Q: The target is UPF0235 protein Mhar_0009, from Methanotrichaceae.

Target sequence: MISPEDAREAIDPHPQGVLIRFEVAPGSSRLLVPSGYNPWRKALEAKLTERAERGRANQQLESAVAEIFGIPSHRVQVASGTKSYRKAVIVLGVGPEEAARRLAAGGLPAP

Starting nanobody, numbered sequentially along the chain: QVQLVESGGGLVQAGGSLRLSCAASGIIFSDSNMAWYRQDPGKQRALVARISIDGNTYYDDSVKGRFTISRDNAKNTVHLQMNSLKPEDTAVYYCNALDDDTFRMYWGQGTQVTVSS

Predicted starting complex, target first:
Amino acid sequence: MISPEDAREAIDPHPQGVLIRFEVAPGSSRLLVPSGYNPWRKALEAKLTERAERGRANQQLESAVAEIFGIPSHRVQVASGTKSYRKAVIVLGVGPEEAARRLAAGGLPAP
Amino acid sequence: QVQLVESGGGLVQAGGSLRLSCAASGIIFSDSNMAWYRQDPGKQRALVARISIDGNTYYDDSVKGRFTISRDNAKNTVHLQMNSLKPEDTAVYYCNALDDDTFRMYWGQGTQVTVSS
């Protein structure tokens, strides 16, 4: 589990919600979002089963993050790092503190 | 010092067209994901269209088929072609840059688009 404090370090404000930094490992044996926290990059880690071609890993990341927040996938977008392991993900309709709490819980249902 | 300068806004009749331009300086433009946002009075800026460093595009559902985002890396410009304009398209439009490496986000000052019925 990632602490809420560490998750908060990976989050910046966005006019419609938050921007979250991720570092992804595509082609992993299992899907785990988040899978850890990189303090040097101030980014959450994620293991994705999709490969990093033709946007498949990005789409999987968007869907997994949307599930963590309980929102439609079109409200989650990889906005930066489309060809890199480092991603900026915009999540609409949430504040930084709620985002940190949900990411730290690892997709557990809201109370 | 980063500067994003929008131009091409103005007053146009419904059904008309406008082309917004954004000139960027002080950034590595080819490393920046570019976007257009709009702001209605009293509301947050809302995404209209985005174009990534590799040219992949995204459009809000309300503008699909009517608006086209494009970029010219040689001239450090991003454009929004706005066709079939409607009164509800009236807003201040902002150029936005998101650096693909540092994830810093930069904003222009905005350009007014007004669509009369």

A: All structures and effects on binding described here come from computer prediction, not laboratory measurement.

Q: What does L98N+D99Q+F103D do to the nanobody?

A: Predicted affinity decreases sharply, so the starting sequence remains the working design. In the binder's CDR3 loop, L98 rests against target L19, A79 and S80, the D99 backbone hydrogen-bonds to target S80, and F103 covers target R21, S80 and R86 to A88. The variant cannot be placed reliably. Making two hydrophobic side chains polar probably undermines that packing.

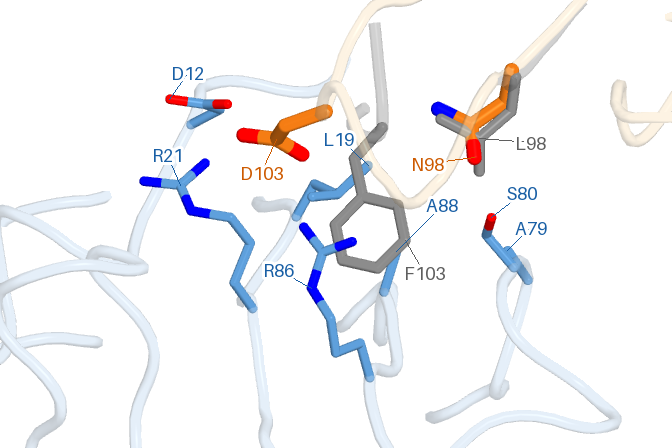
Binder F103D and L98N overlaid on the earlier pose near target L19, R21, S80 and R86, with old side chains gray, new ones orange and target residues blue. In every panel, a dashed line is a polar contact in that particular model; only those that persist from model to model count as bonds in the text.

Q: How does I53L+L98R fare?

A: It is far inferior by the score and is dropped. Binder I53, in CDR2, only grazes target T82, whereas L98 lies against the nonpolar target residues L19 and A79. A long, charged arginine may fit badly there, though no dependable pose emerges to show it.

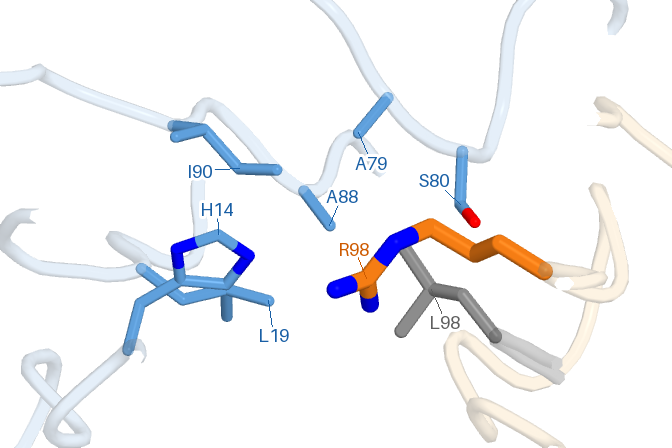
Binder L98R with target L19, A79, S80 and A88.

Q: And N33M+D100Y?

A: Predicted affinity decreases, and neither substitution stays. Binder N33, in CDR1, hydrogen-bonds to target S80 and the A79 backbone, while binder D100 bonds to target S80 and the G81 backbone. The new contacts are uncertain, but short polar side chains plausibly suit this exposed backbone better than bulky ones.

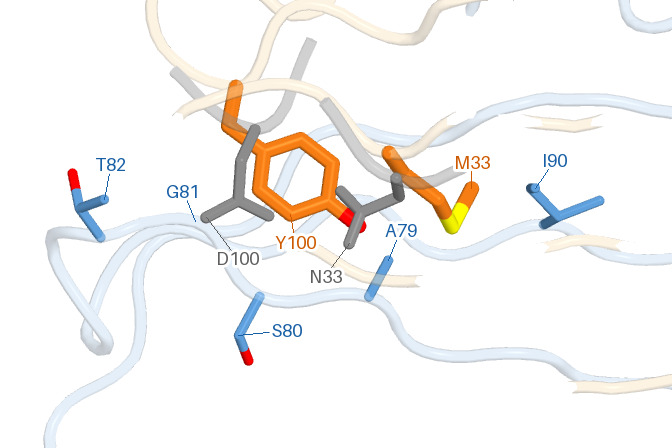
Binder D100Y and N33M beside target A79, S80 and G81.

Q: What about smaller side chains, with L98S+F103A?

A: The variant is far inferior by the score and is discarded. It has no trustworthy placement on the target. Serine and alanine are probably too short to replace the leucine against target L19 and A79 and the ring against target R21 and R86 to A88.

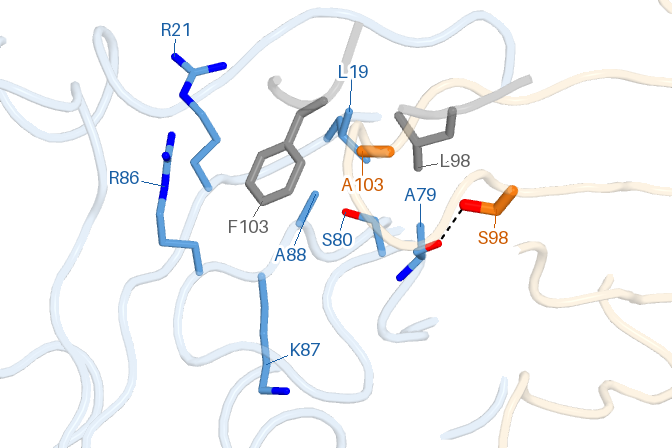
Binder F103A and L98S facing target L19, R21, A79 and A88.

Q: What happens with D31N+F103L+M105F?

A: Predicted affinity increases greatly, and this becomes the working design. Binder L103 keeps the old ring's contacts except target S80, and binder F105 reaches target L19 as well as H14, which methionine already touched. Binder position 31 has no consistent contact before or after.

Elsewhere, binder L98 shifts from target L19 to A88, binder I53 meets target G81, and binder D54 bonds to the target T82 backbone, while binder N33 and D100 lose their hydrogen bonds to target S80. The hydrophobic side chains may now fit together better, but no single substitution can take the credit.

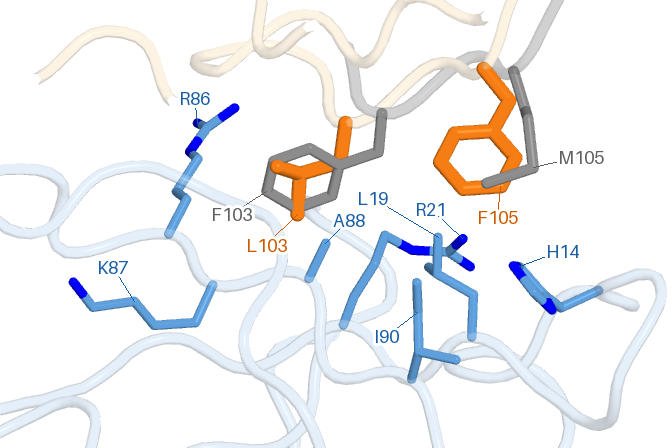
Binder F103L and M105F with target H14, L19, R21 and A88.

Q: Where does S52T+Y58V lead?

A: It is superior by the score, so both CDR2 substitutions join the working design. Binder T52 brushes target A79 and S80, where serine had no lasting contact. Binder V58 gives up the tyrosine's hydrogen bond and packing with target Q77. That interaction seems dispensable, but the contacts do not explain the gain.

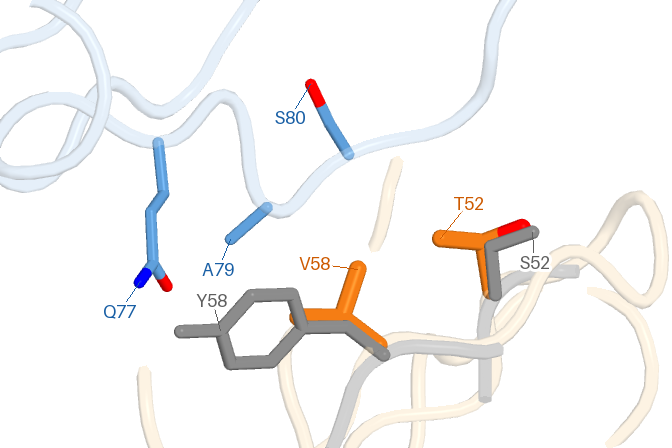
Binder S52T and Y58V near target Q77, A79 and S80.

Q: What is the effect of R50I+D101A?

A: Predicted affinity decreases steeply, and the working design stands. Binder R50 hydrogen-bonds to target Q77 and lies against A79, and binder D101 bonds through its backbone to target R86. The variant's pose is unresolved. Isoleucine cannot supply the arginine's hydrogen bond, and removing an acid near target R86 may also cost something.

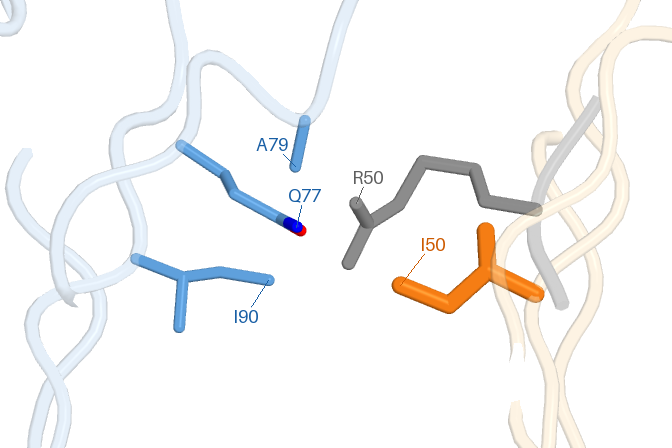
Binder R50I beside target Q77, A79 and I90.

Q: How does the trial of N56S+L103P+F105Q turn out?

A: By the score it is far inferior, so it is set aside. Binder P103 keeps target R21 and A88 but loses R86 and K87. Binder Q105 trades packing against target H14 and L19 for a hydrogen bond to H14, and binder S56 loses a faint touch on target T82. In the framework, Y37 stops packing against target H14, and L47 loses its bond to target Q16. New contacts, including binder Q44 with the target Q16 backbone, apparently cannot compensate.

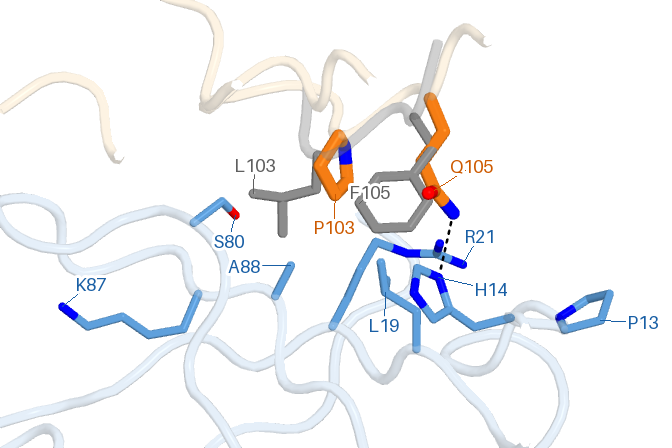
Binder L103P and F105Q with target H14, L19, R21 and A88.

Q: And N33Q+L103F+F105L?

A: There is a large decrease in predicted affinity, and nothing is kept. Binder Q33 moves from target S80 to A79, bonding to its backbone. Binder F103 touches the same residues as leucine, and binder L105 keeps target L19 but loses H14. Binder I53 and D54 both slip off target G81, which may contribute, though the contacts do not single out a cause.

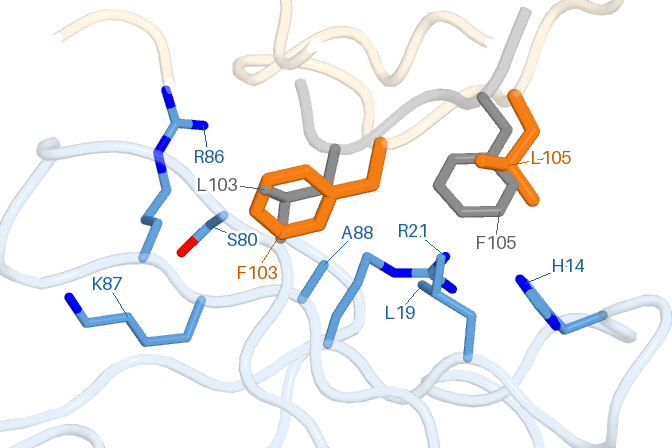
Binder L103F and F105L near target H14, L19, R21 and R86.

Q: What comes of I53L+D100Y+L103M?

A: It is far inferior to the working design by the score, and is dropped. Binder I53 sits against target G81, binder D100 hydrogen-bonds to target S84 and the G81 backbone, and binder L103 covers target R21 and R86 to A88. Tyrosine might crowd the target loop, but without a credible pose the three effects cannot be separated.

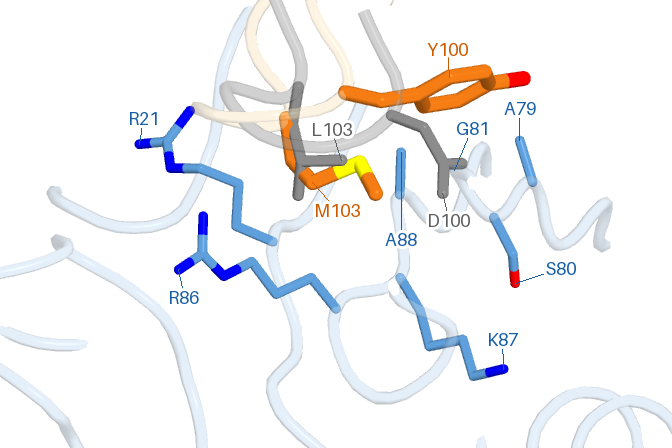
Binder L103M and D100Y among target R21, S80, G81 and R86.

Q: How about D100A+L103I?

A: Predicted affinity decreases, so the pair is not adopted. Binder A100 loses the hydrogen bonds to target G81 and S84 and only skims S84 and R86. Binder I103 gains target L19 and gives up K87. Binder N33, R50 and I53 also lose contacts with target S80, Q77 and G81, respectively. The missing polar contacts are a plausible cause.

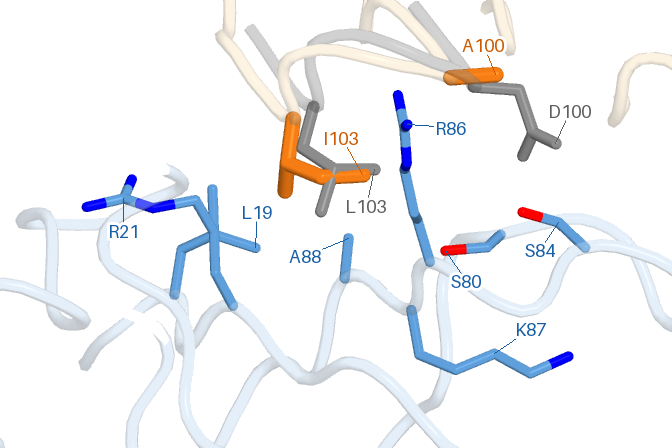
Binder L103I and D100A with target L19, R21, S84 and R86.

Q: What does D54Q+L103F give?

A: A variant far inferior by the score, which is discarded. Binder D54 fits against target G81 and hydrogen-bonds to the backbone and side chain of T82. The longer glutamine may spoil that geometry, or the ring at binder 103 may no longer suit its surroundings. The prediction settles on no clear arrangement.

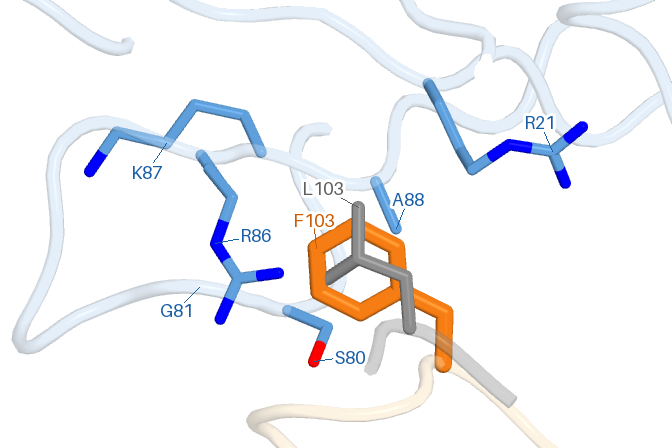
Binder L103F facing target R21, R86, K87 and A88.

Q: And the trial of N33H+L98I+T102F?

A: Predicted affinity decreases, leaving the working design unchanged. Binder H33 still touches target S80, binder I98 keeps target A88 but loses A79, and binder F102 reaches target W40, where threonine only grazed R86. Binder T52 gains packing on target S80 and G81, but binder I53 and D54 leave G81, and D54 loses its bond to the target T82 side chain. The added contacts seem not to repay that loosening.

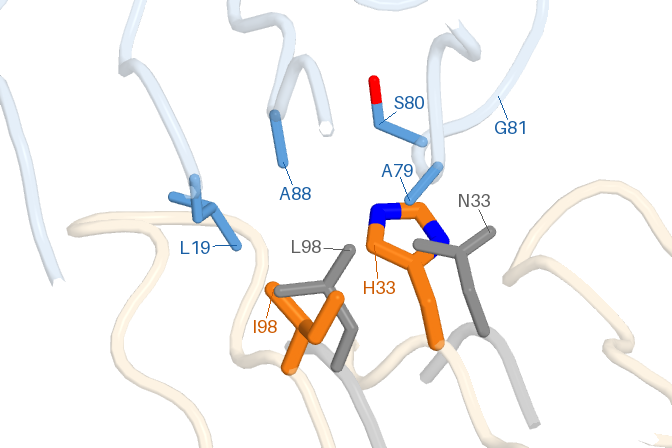
Binder L98I and N33H near target A79, S80, G81 and A88.

Q: How does N33D+T52S compare?

A: It is far inferior by the score, and neither substitution is retained. Binder N33 rests on target S80, and binder T52 lightly touches target A79 and S80. The variant's contacts cannot be read with confidence. Since serine at 52 was compatible with the earlier interface, the new charge at 33 is the likelier problem.

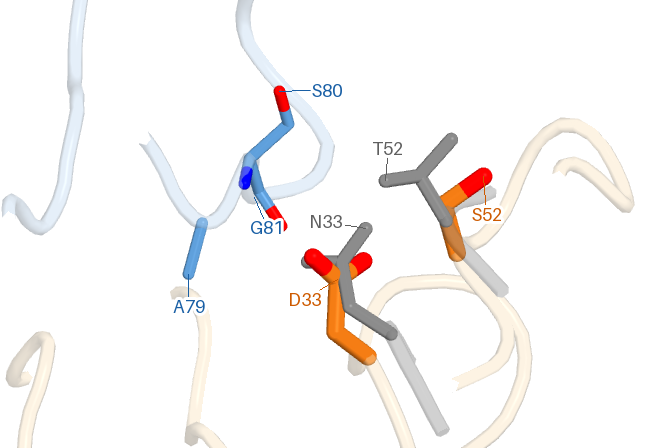
Binder N33D and T52S beside target A79, S80 and G81.

Q: What about L98W+F105L?

A: Predicted affinity decreases greatly, and the pair is dropped. Binder L98 sits against target A79 and A88, and binder F105 against target H14 and L19. No reliable complex is predicted for the variant. Tryptophan may be too large for the space at 98, although its effect is not isolated.

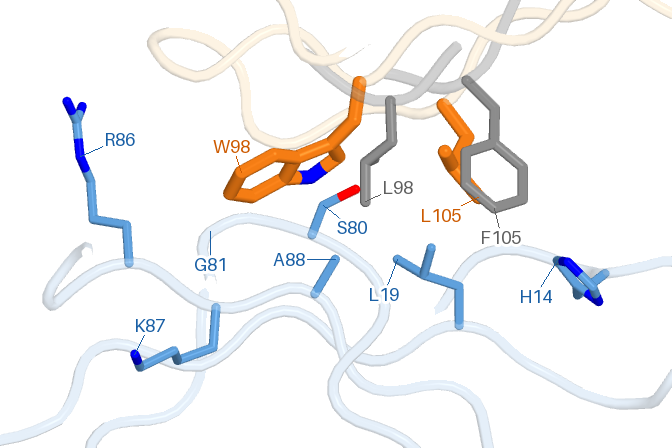
Binder L98W and F105L with target H14, L19, S80 and A88.

Q: What follows from D100G+T102L?

A: The result is far inferior by the score and is not carried forward. Binder G100 has no side chain to bond to target G81 and S84, and binder L102 merely swaps a glancing contact with target R86 for one with R21. Binder I53 and D54 lose target G81, and binder L47 loses target Q16. A new salt bridge from binder R104 to target D12 is among the gains, but these apparently matter less than the hold on the loop.

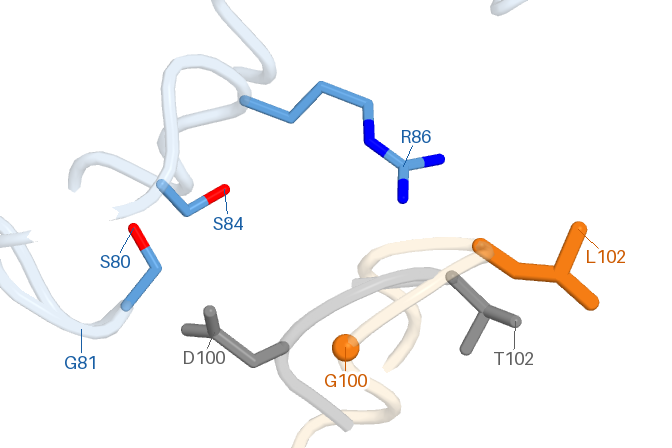
Binder D100G and T102L near target G81, S84 and R86.

Q: And L103I+F105L?

A: Predicted affinity increases, making this the working design. Binder I103 exchanges target K87 for L19 while keeping R21, R86 and A88. Binder L105 releases target H14 but stays on L19, so the two side chains may pack well together around that leucine. Each appeared earlier in inferior variants, which suggests either that their partners caused those losses or that these two work best as a pair.

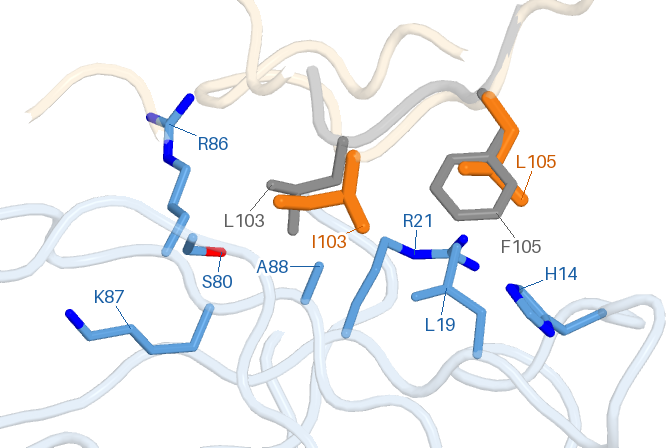
Binder L103I and F105L among target H14, L19, R21 and A88.

Q: How does T52V+D54N do?

A: It is far inferior by the score, so the working design keeps T52 and D54. Binder V52 presses against target S80, which threonine only brushed. Binder N54 retains a hydrogen bond to the target T82 side chain but loses the T82 backbone and G81. Those losses may explain why two substitutions that scarcely alter size cost so much.

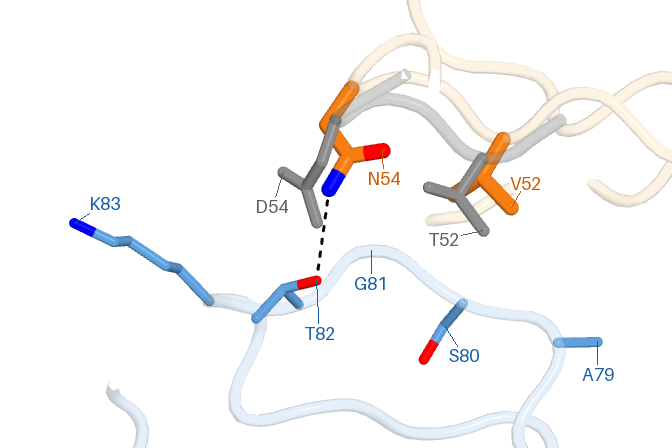
Binder D54N and T52V beside target S80, G81 and T82.

Q: Which design is best overall?

A: The one carrying D31N+S52T+Y58V+F103I+M105L relative to the start. It is far superior to the starting nanobody by the score, and its interface is predicted with confidence.

Its sequence: QVQLVESGGGLVQAGGSLRLSCAASGIIFSNSNMAWYRQDPGKQRALVARITIDGNTVYDDSVKGRFTISRDNAKNTVHLQMNSLKPEDTAVYYCNALDDDTIRLYWGQGTQVTVSS

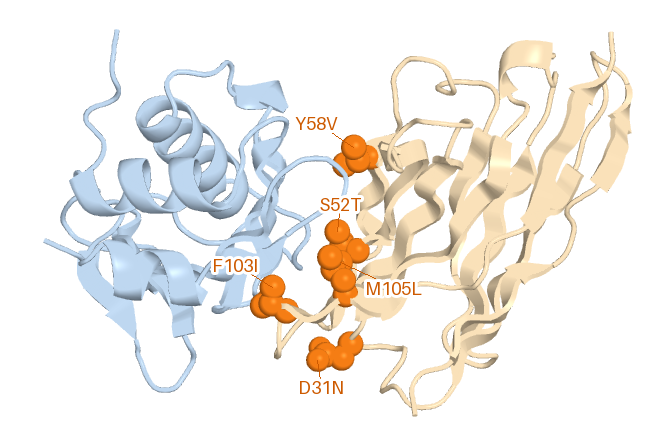
The whole final complex, with the target pale blue, the binder pale orange and side chains that differ from the start as orange spheres.

Q: What does this target want from a binder?

A: The predictions favor medium-sized hydrophobic side chains over the target's strands. Binder L98 covers target A79 and A88, binder I103 covers target L19, R21, R86 and A88, and binder L105 adds packing on target L19.

Along the target loop from G81 to S84, they favor short hydrogen-bond acceptors, namely aspartates at binder 54 and 100, with binder I53 against target G81. Binder R50 supplies a long polar side chain for target Q77. Framework residues Y37, Q44, R45, L47 and W107 meet target H14 to Q16, though none of them was varied.

The predictions disfavor polar, charged or very bulky residues at binder 98, tiny, acidic or proline residues at 103, and replacing N33, R50, D54 or D100. Because substitutions always came in groups, each of these preferences is an inference. In general, modelled affinity fares best when hydrophobic packing is adjusted while the binder keeps its hold on target G81 and T82.